Designing a minibinder against a tautomerase-like protein

A surface made largely of loops and polar side chains is awkward to bind, because its groups are already well served by water, and a binder must replace whatever hydrogen bonds it displaces. That was the problem posed by a 4-oxalocrotonate tautomerase-like domain-containing protein from Betaproteobacteria, where loops rich in glycine and threonine lay beside helices bearing charged residues.

The target sequence: MPILMLKIAPLQNPERYQALAAALTRLTADILGKRAEVTAVVIDDLPRARWWVGGGAVQGATALLEIGITAGTNTEAEKARFIDAAYRELQRQLAPDGGFELASYVTVRELPATDWGYGGRTQRARQLARSTA

The starting binder, 84 residues long: PPPSRLTPAAVRRILDEAERQGRELAESIDISYGFFIRRMREATAGGLTPAEQLEAVIAMLEQYPVPNAQQAARNLREKLRRLQ

In silico complex, binder last:
Amino acid sequence: MPILMLKIAPLQNPERYQALAAALTRLTADILGKRAEVTAVVIDDLPRARWWVGGGAVQGATALLEIGITAGTNTEAEKARFIDAAYRELQRQLAPDGGFELASYVTVRELPATDWGYGGRTQRARQLARSTA
Amino acid sequence: PPPSRLTPAAVRRILDEAERQGRELAESIDISYGFFIRRMREATAGGLTPAEQLEAVIAMLEQYPVPNAQQAARNLREKLRRLQ
């Protein structure tokens, strides 16, 4: 159900993509309570020369992670925990020897239940189907 | 002050029912039932009195700004009022 869109620098190898996707799926389930089987992770990487912080090209590894969730389905504390844990996991995987960019962003994008869904149904429609039993 | 009707047994019965009904709530807000149970157990941990346990679960539900969770919190608050 959540959609995670990850951009990273520098370019990575396929084993890293698999490791990142697995770790992010686990964190989403453990911290936000989302079901792993409908958690999607999309990964896109860039050379450092195309990533800029403070007007300069980044010198180390960096990331931008956006997770889309249905609005109001997680608490402020849960979202704060996810932001911290995801940043540290990206740091651990991409820069184990240091130099992970401090300006690596984790964004929680909350979507109205009427405005997104999977399998061709809105999350609002899924909520209503549950309440009519 | 007069004795409260918020007995351990009365609150435990209310919380047991809230756990059983929590499967439908969790599904309606797209979280797993196991995660919901973990949140309930975390909310009531730490040697709370029966009244504090019920208030903690109500407060936990109120942190989810979606209609289904807010309604569940109101239902529990109504049950709390009946015991006072």
């Amino acid at each position: 159900m959540p959609i995670l869109m990850l951009k990273i620098a520098p370019l990575q190898n396929p084993e890293r993509y698999q490791a990142l996707a697995a770790a992010l799926t686990r964190l989403t389930a453990d911290i936000l309570g989302k079901r792993a089987e409908v958690t999607a992770v999309v990964i896109d990487d860039l050379p450092r020369a195309r990533w800029w912080v403070g007007g300069g090209a980044v010198q180390g590894a960096t990331a931008l992670l956006e997770i889309g969730i249905t609005a109001g389905t997680n608490t402020e504390a849960e979202k704060a925990r996810f932001i911290d844990a995801a940043y540290r996991e990206l740091q651990r995987q991409l820069a184990p020897d240091g130099g992970f960019e401090l300006a690596s962003y984790v964004t929680v994008r909350e979507l109205p239940a009427t405005d997104w869904g999977y399998g061709g149904r809105t999350q609002r429609a899924r909520q209503l189907a549950r309440s009519t039993a | 002050p007069p004795p409260s009707r918020l007995t351990p047994a009365a609150v435990r019965r209310i919380l047991d029912e809230a756990e059983r009904q929590g499967r439908e709530l969790a599904e309606s807000i797209d979280i797993s039932y196991g995660f919901f149970i973990r949140r309930m157990r975390e909310a009531t941990a730490g040697g709370l009195t029966p009244a504090e346990q019920l208030e903690a679960v109500i407060a936990m539900l109120e942190q989810y700004p979606v209609p289904n969770a807010q309604q569940a919190a109101r239902n529990l608050r109504e049950k709390l009022r009946r015991l006072q």

All structures and binding effects described here were computed, and none was measured. Each variant was made from the running best, which at first was the starting design, and substitutions were always on the binder.

The first variant made I29->L in helix 1, where isoleucine had only grazed target K34 and T73. Predicted binding was flat against the running best. Leucine grazed the same pair, and binder I31 came to rest on target G33. Exchanging similar hydrophobic side chains at so light a contact probably mattered little, and the substitution was not kept.

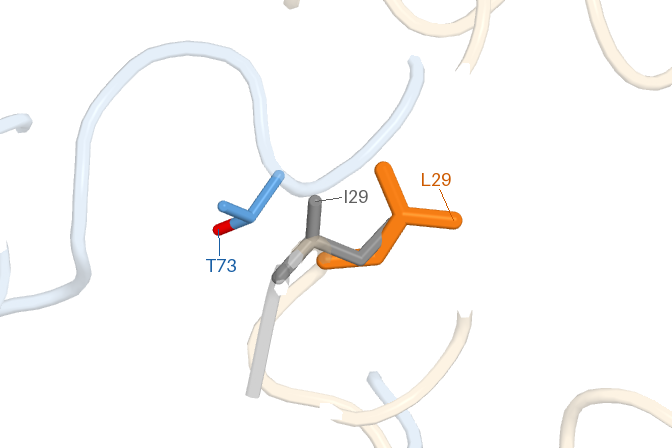
I29->L beside target T73, with the old side chain in gray, the new one in orange and target residues in blue. Dashes in these pictures mark polar contacts in a single prediction; the text goes by what most predictions agree on, which may be fewer bonds.

Next came R39->Y in helix 2 with P65->H in a loop. The arginine had formed a salt bridge with target E78, and the proline had lain against target G72. This binder was expected to bind less avidly than the running best. It could not be placed reliably on the target. Losing the charge pair was a plausible cause, though either substitution could have contributed.

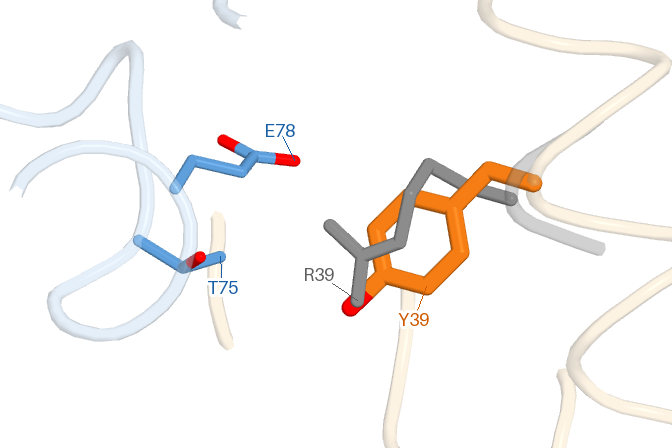
R39->Y near target T75 and E78.

R39->Y was then paired with D30->Y, replacing both the arginine that bridged to target E78 and a loop aspartate that touched target M1. In predicted binding, this was a large step backward. No dependable model of the complex emerged, so there were no new contacts to interpret.

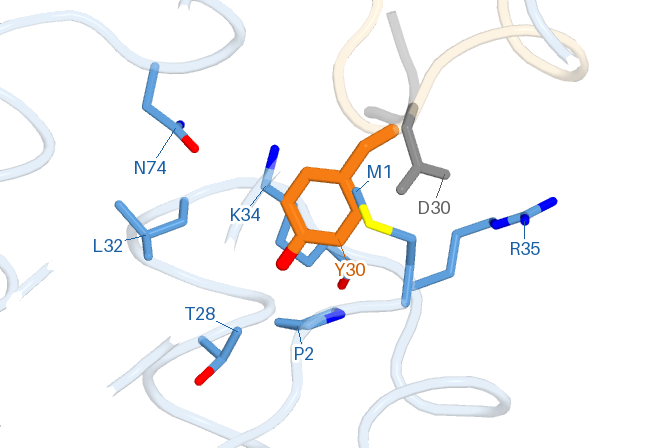
D30->Y near target M1, K34 and R35, with the variant laid onto the earlier design's pose.

D30->Y was also made alone, again at the contact with target M1. Its computed affinity seemed about the same as that of the running best, so it was not kept. Tyrosine touched target M1, T70, T73 and Q123, and hydrogen-bonded to the Q123 backbone, while its own backbone bonded to target K34. These added contacts brought no evident gain. The result did point to R39->Y as the likely source of the preceding loss.

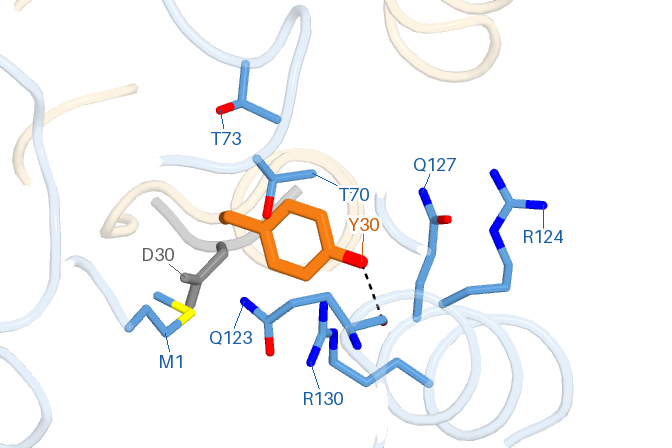
D30->Y among target M1, T70, T73 and Q123.

Another variant combined F35->N and Y64->Q. In helix 2, the phenylalanine had rested on target I31, L32, G33 and E78. The loop tyrosine had covered target T73, N74, T75 and E78, hydrogen-bonding to that glutamate. The variant was predicted to be a much worse binder than the running best, and its placement was uncertain. Two small amides probably could not replace the surface buried by two rings.

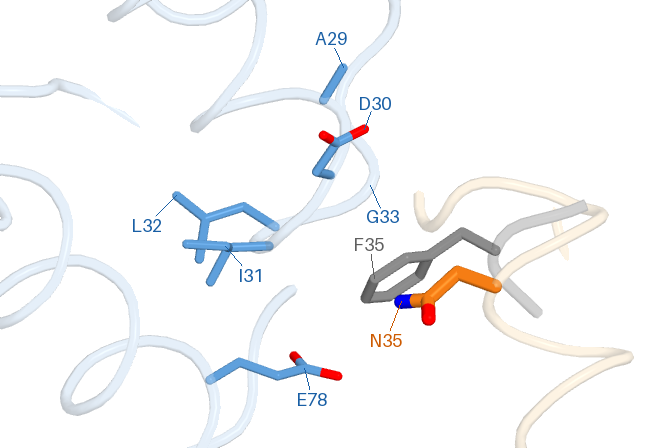
F35->N near target I31, L32, G33 and E78, with the variant laid onto the earlier design's pose.

E24->D and Q63->Y changed a helix 1 glutamate with no lasting target contact and a helix 3 glutamine that touched target T75. Given both, the binder was expected to bind no differently, and neither was kept. The aspartate brushed target R130, and the tyrosine brushed target G72 and N74. Binder R39, V66 and P67 gained contacts while binder Y64 lost its packing on target T73 through T75, so the changes may have cancelled.

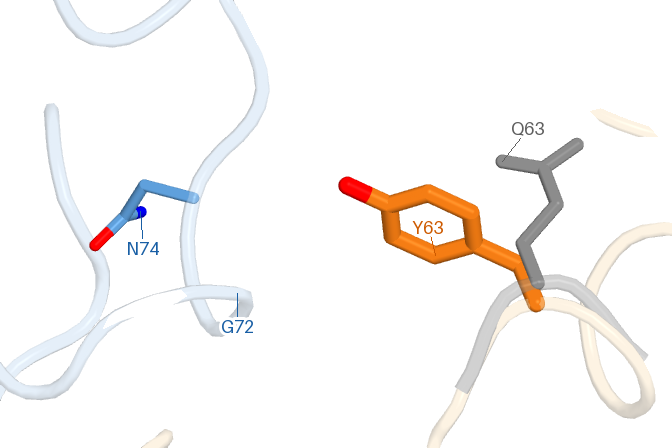
Q63->Y beside target G72 and N74, with the old binder laid onto the new pose.

E24->P and Y64->F replaced that same free glutamate and removed the hydroxyl that bonded to target E78. Modelled binding was down against the running best, with no trustworthy geometry to inspect. Proline may have disturbed helix 1, or phenylalanine may have suited its polar surroundings poorly, but the effects could not be separated.

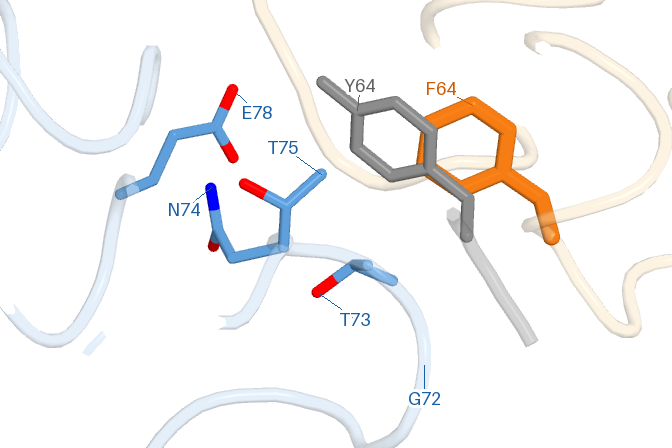
Y64->F near target T73, N74, T75 and E78.

I29->D and F35->R put charges at the light contact with target K34 and T73 and at the ring's seat on target I31, L32, G33 and E78. This binder was predicted to bind far less avidly than the running best. Its position on the target was unresolved. Arginine would plausibly suit that partly hydrophobic patch badly, although the aspartate might also have been costly.

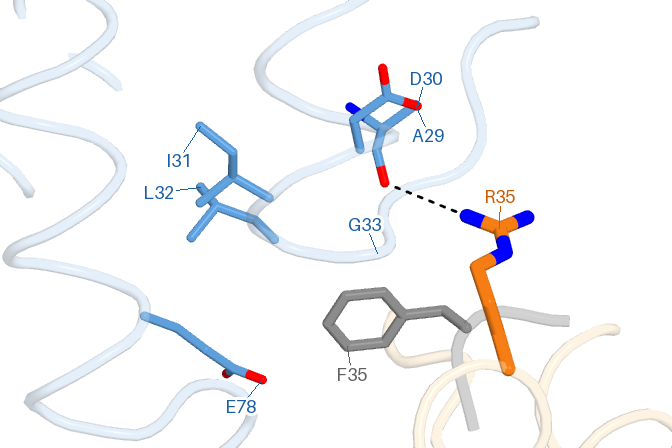
F35->R near target I31, L32, G33 and E78.

S28->N and R39->S altered a helix 1 serine that skimmed target Q127 and R130, along with the arginine paired with target E78. For computed binding, this was a long step backward from the running best. No reliable complex was obtained. Serine has neither arginine's reach nor its charge, which again suggested a role for the salt bridge without isolating it.

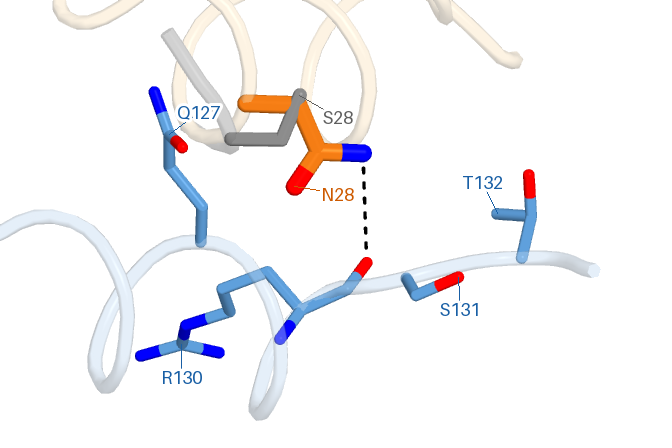
S28->N near target Q127, R130 and S131.

Y64->L replaced the tyrosine that lay across target T73, N74 and T75 and bonded to target E78. Its predicted affinity was higher, and it became the running best. Leucine itself scarcely reached target G72. However, binder I31 met target G33, binder R39 bonded to the backbone of target T73, and the backbone of binder P65 bonded to target R124. Binder Q63 and V66 left target T75 and G72, respectively. The smaller side chain perhaps helped by letting its neighbors settle differently.

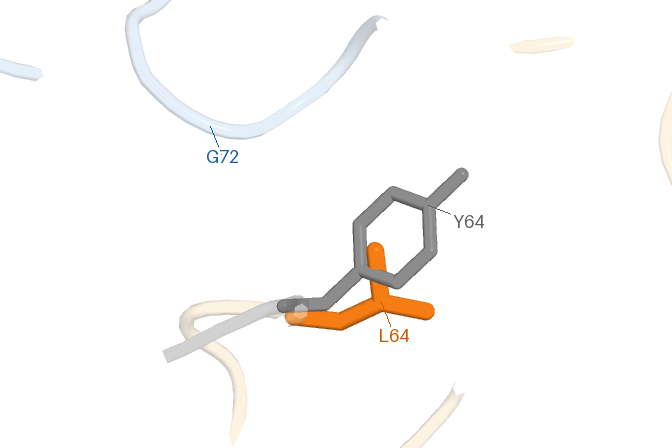
Y64->L beside target G72, with the old binder laid onto the new pose.

V66->Y enlarged a loop valine that now rested on target Q127. The variant was modelled as a worse binder than the running best. Tyrosine touched target G72, T73 and Q127 and bonded to the backbone of target A71, but binder I31, P65 and N68 lost their contacts with target G33, R124 and S131. The ring seemed to make room for itself at their expense.

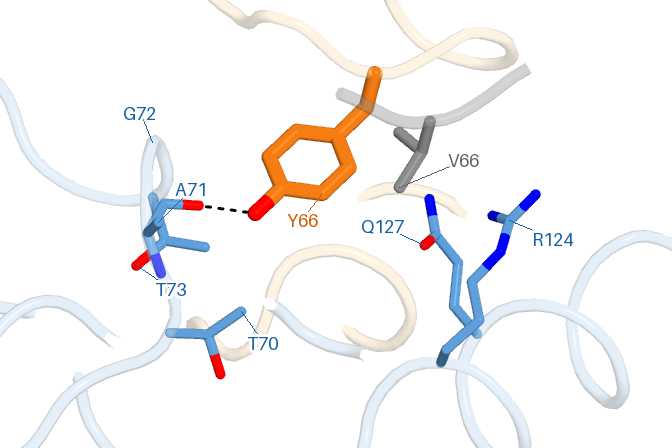
V66->Y among target A71, G72, T73 and Q127.

P65->R replaced the proline that touched target G72 and bonded through its backbone to target R124. With it, the binder was expected to bind much as before, so proline stayed. Arginine formed a salt bridge with target E110 and a backbone-to-backbone hydrogen bond with target G72. The loss of binder V66 and N68 contacts with target Q127 and S131 may have offset these gains.

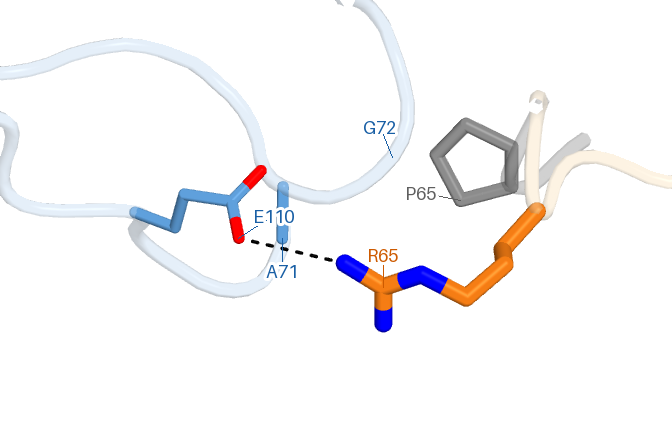
P65->R near target A71, G72 and E110, with the old binder laid onto the new pose.

I31->W and E42->F changed a loop isoleucine on target G33 and a helix 2 glutamate that just reached target R81. Predicted binding fell below that of the running best. Tryptophan bonded to the backbone of target T73, while phenylalanine found no steady partner. Binder D30 gained a backbone bond to target R35, but binder F35 left target I31 and E78, and binder R39 lost its bond to target T73. The bulky indole may have displaced them, though it was not tested alone.

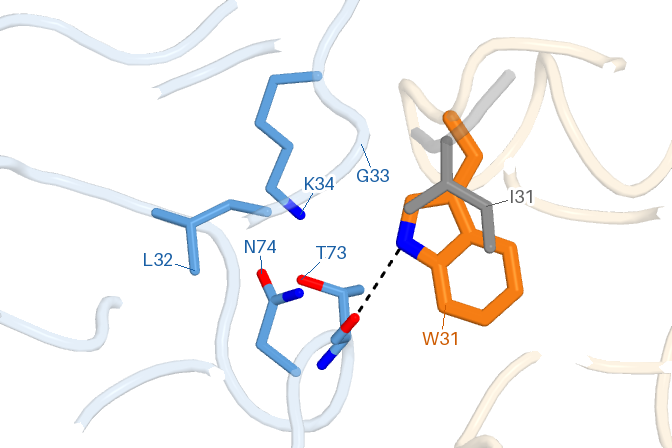
I31->W near target G33, K34 and T73.

D30->F and L64->Y replaced the aspartate on target M1 and returned tyrosine to the place where leucine had grazed target G72. This binder was expected to bind more avidly, and it became the running best. It shifted on the target, with phenylalanine against target M1, T70, Q123 and Q127, and tyrosine back in its original contacts. The backbone of binder S28 bonded to target Q127, while the hydrogen bonds gained with Y64->L disappeared. Only D30->F now distinguished this design from the start, which argued for a benefit from burying the ring. Tyrosine had brought no such gain at position 30, perhaps because its hydroxyl imposed a different fit.

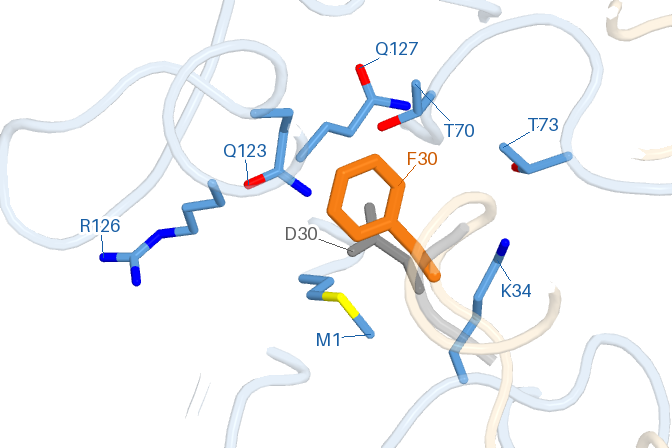
D30->F among target M1, T70, Q123 and Q127.

V66->Y was made again in this background, where valine touched target G72. In modelled binding, it was a large step backward from the running best. Tyrosine bonded to the backbone of target A71 and touched target Q127. Binder F30 and R39 gained contacts, but binder I29, Q63 and Y64 lost theirs with target T73, T75 and N74. In both backgrounds, a large ring here appeared to upset packing elsewhere.

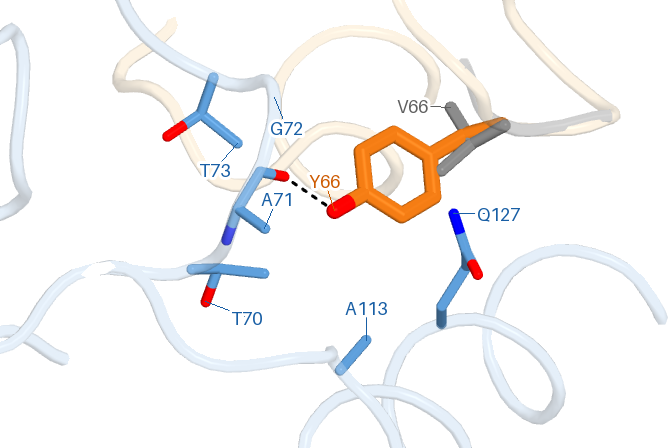
V66->Y near target A71, G72 and Q127, with the old binder laid onto the new pose.

F30->S removed the ring lying against target M1, T70, Q123 and Q127. Computed affinity was lower than that of the running best. Serine still touched target M1 and hydrogen-bonded to target Q123, but binder S28 lost its bond to target Q127. A small polar contact apparently could not repay the lost packing.

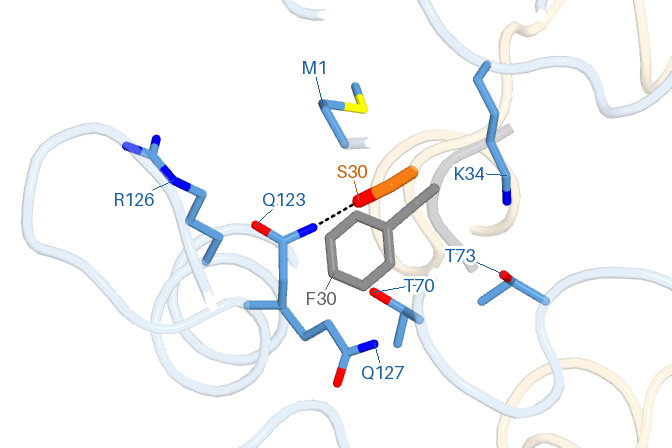
F30->S among target M1, T70, Q123 and Q127.

I29->L and P65->D changed residues resting on target T73 and G72, respectively. Given both, the binder was predicted to bind better, and it became the running best. Leucine stayed against target T73 and bonded through its backbone to target K34, while aspartate made a backbone-to-backbone bond with target G72. Proline lacks a backbone NH, so replacing it may have enabled that bond. Yet P65->R had made such a bond without benefit, and I29->L alone had been neutral, both in earlier backgrounds. Neither substitution could take sole credit.

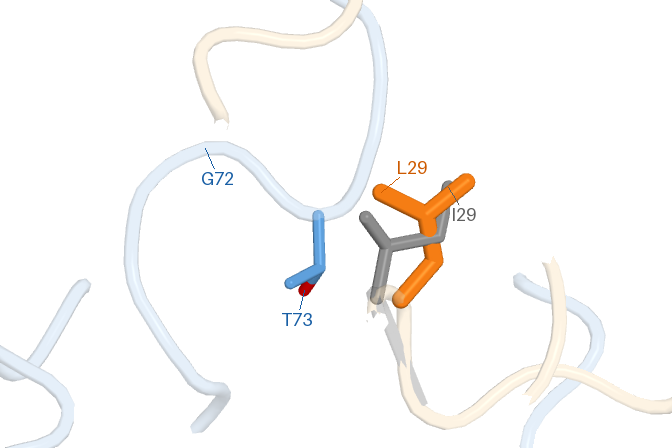
I29->L beside target G72 and T73.

F30->D put the original aspartate in place of the ring on target M1, T70, Q123 and Q127. The variant was predicted to be a worse binder than the running best. Aspartate touched target M1, bonded to target Q123 and made a backbone bond to target K34, while binder L29 lost its own bond to that lysine. As with serine, hydrogen bonds seemed a poor exchange for buried surface.

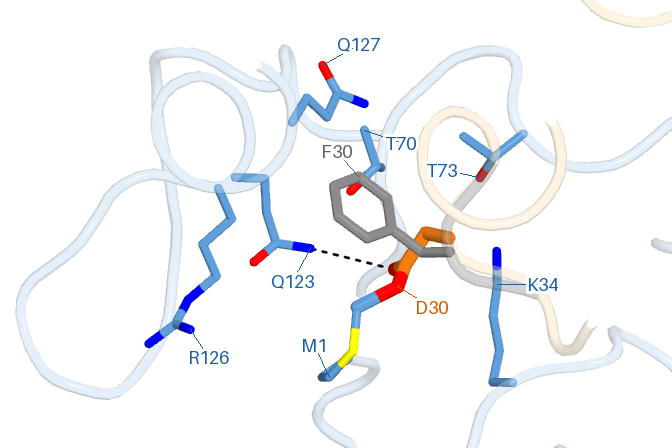
F30->D among target M1, K34, T70, Q123 and Q127.

The best design overall carried I29->L, D30->F and P65->D. It was predicted to bind far better than the start, and its interface was modelled with confidence.

Its sequence: PPPSRLTPAAVRRILDEAERQGRELAESLFISYGFFIRRMREATAGGLTPAEQLEAVIAMLEQYDVPNAQQAARNLREKLRRLQ

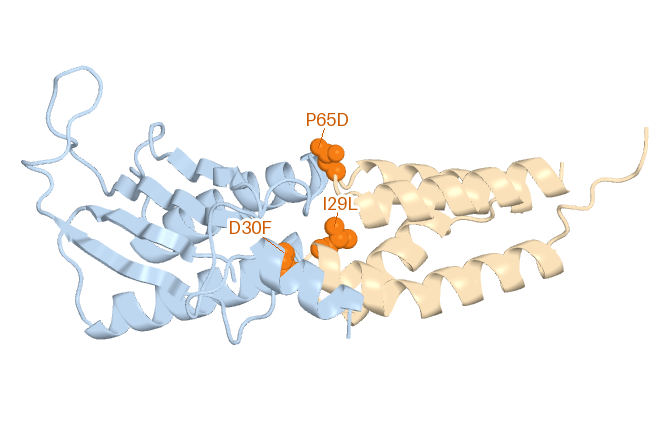
The whole final complex, with the target in pale blue, the binder in pale orange and the side chains that differ from the start as orange spheres.

The predictions favored phenylalanine at binder position 30, against target M1, T70, Q123 and Q127. They also supported keeping binder F35 on the patch around target I31 and L32, and binder R39 opposite target E78, although those positions were only changed alongside others. Binder position 64 accepted tyrosine bonded to target E78, while leucine did better in the starting background and was not tried with F30. Binder L29 and D65 were favored as a pair, offering backbone hydrogen bonds to target K34 and G72, with a compact valine at binder position 66. The predictions disfavored small polar residues at binder position 30, tyrosine at 66, and paired changes that removed F35 or R39, combined proline at 24 with phenylalanine at 64, or put large rings at 31 and 42.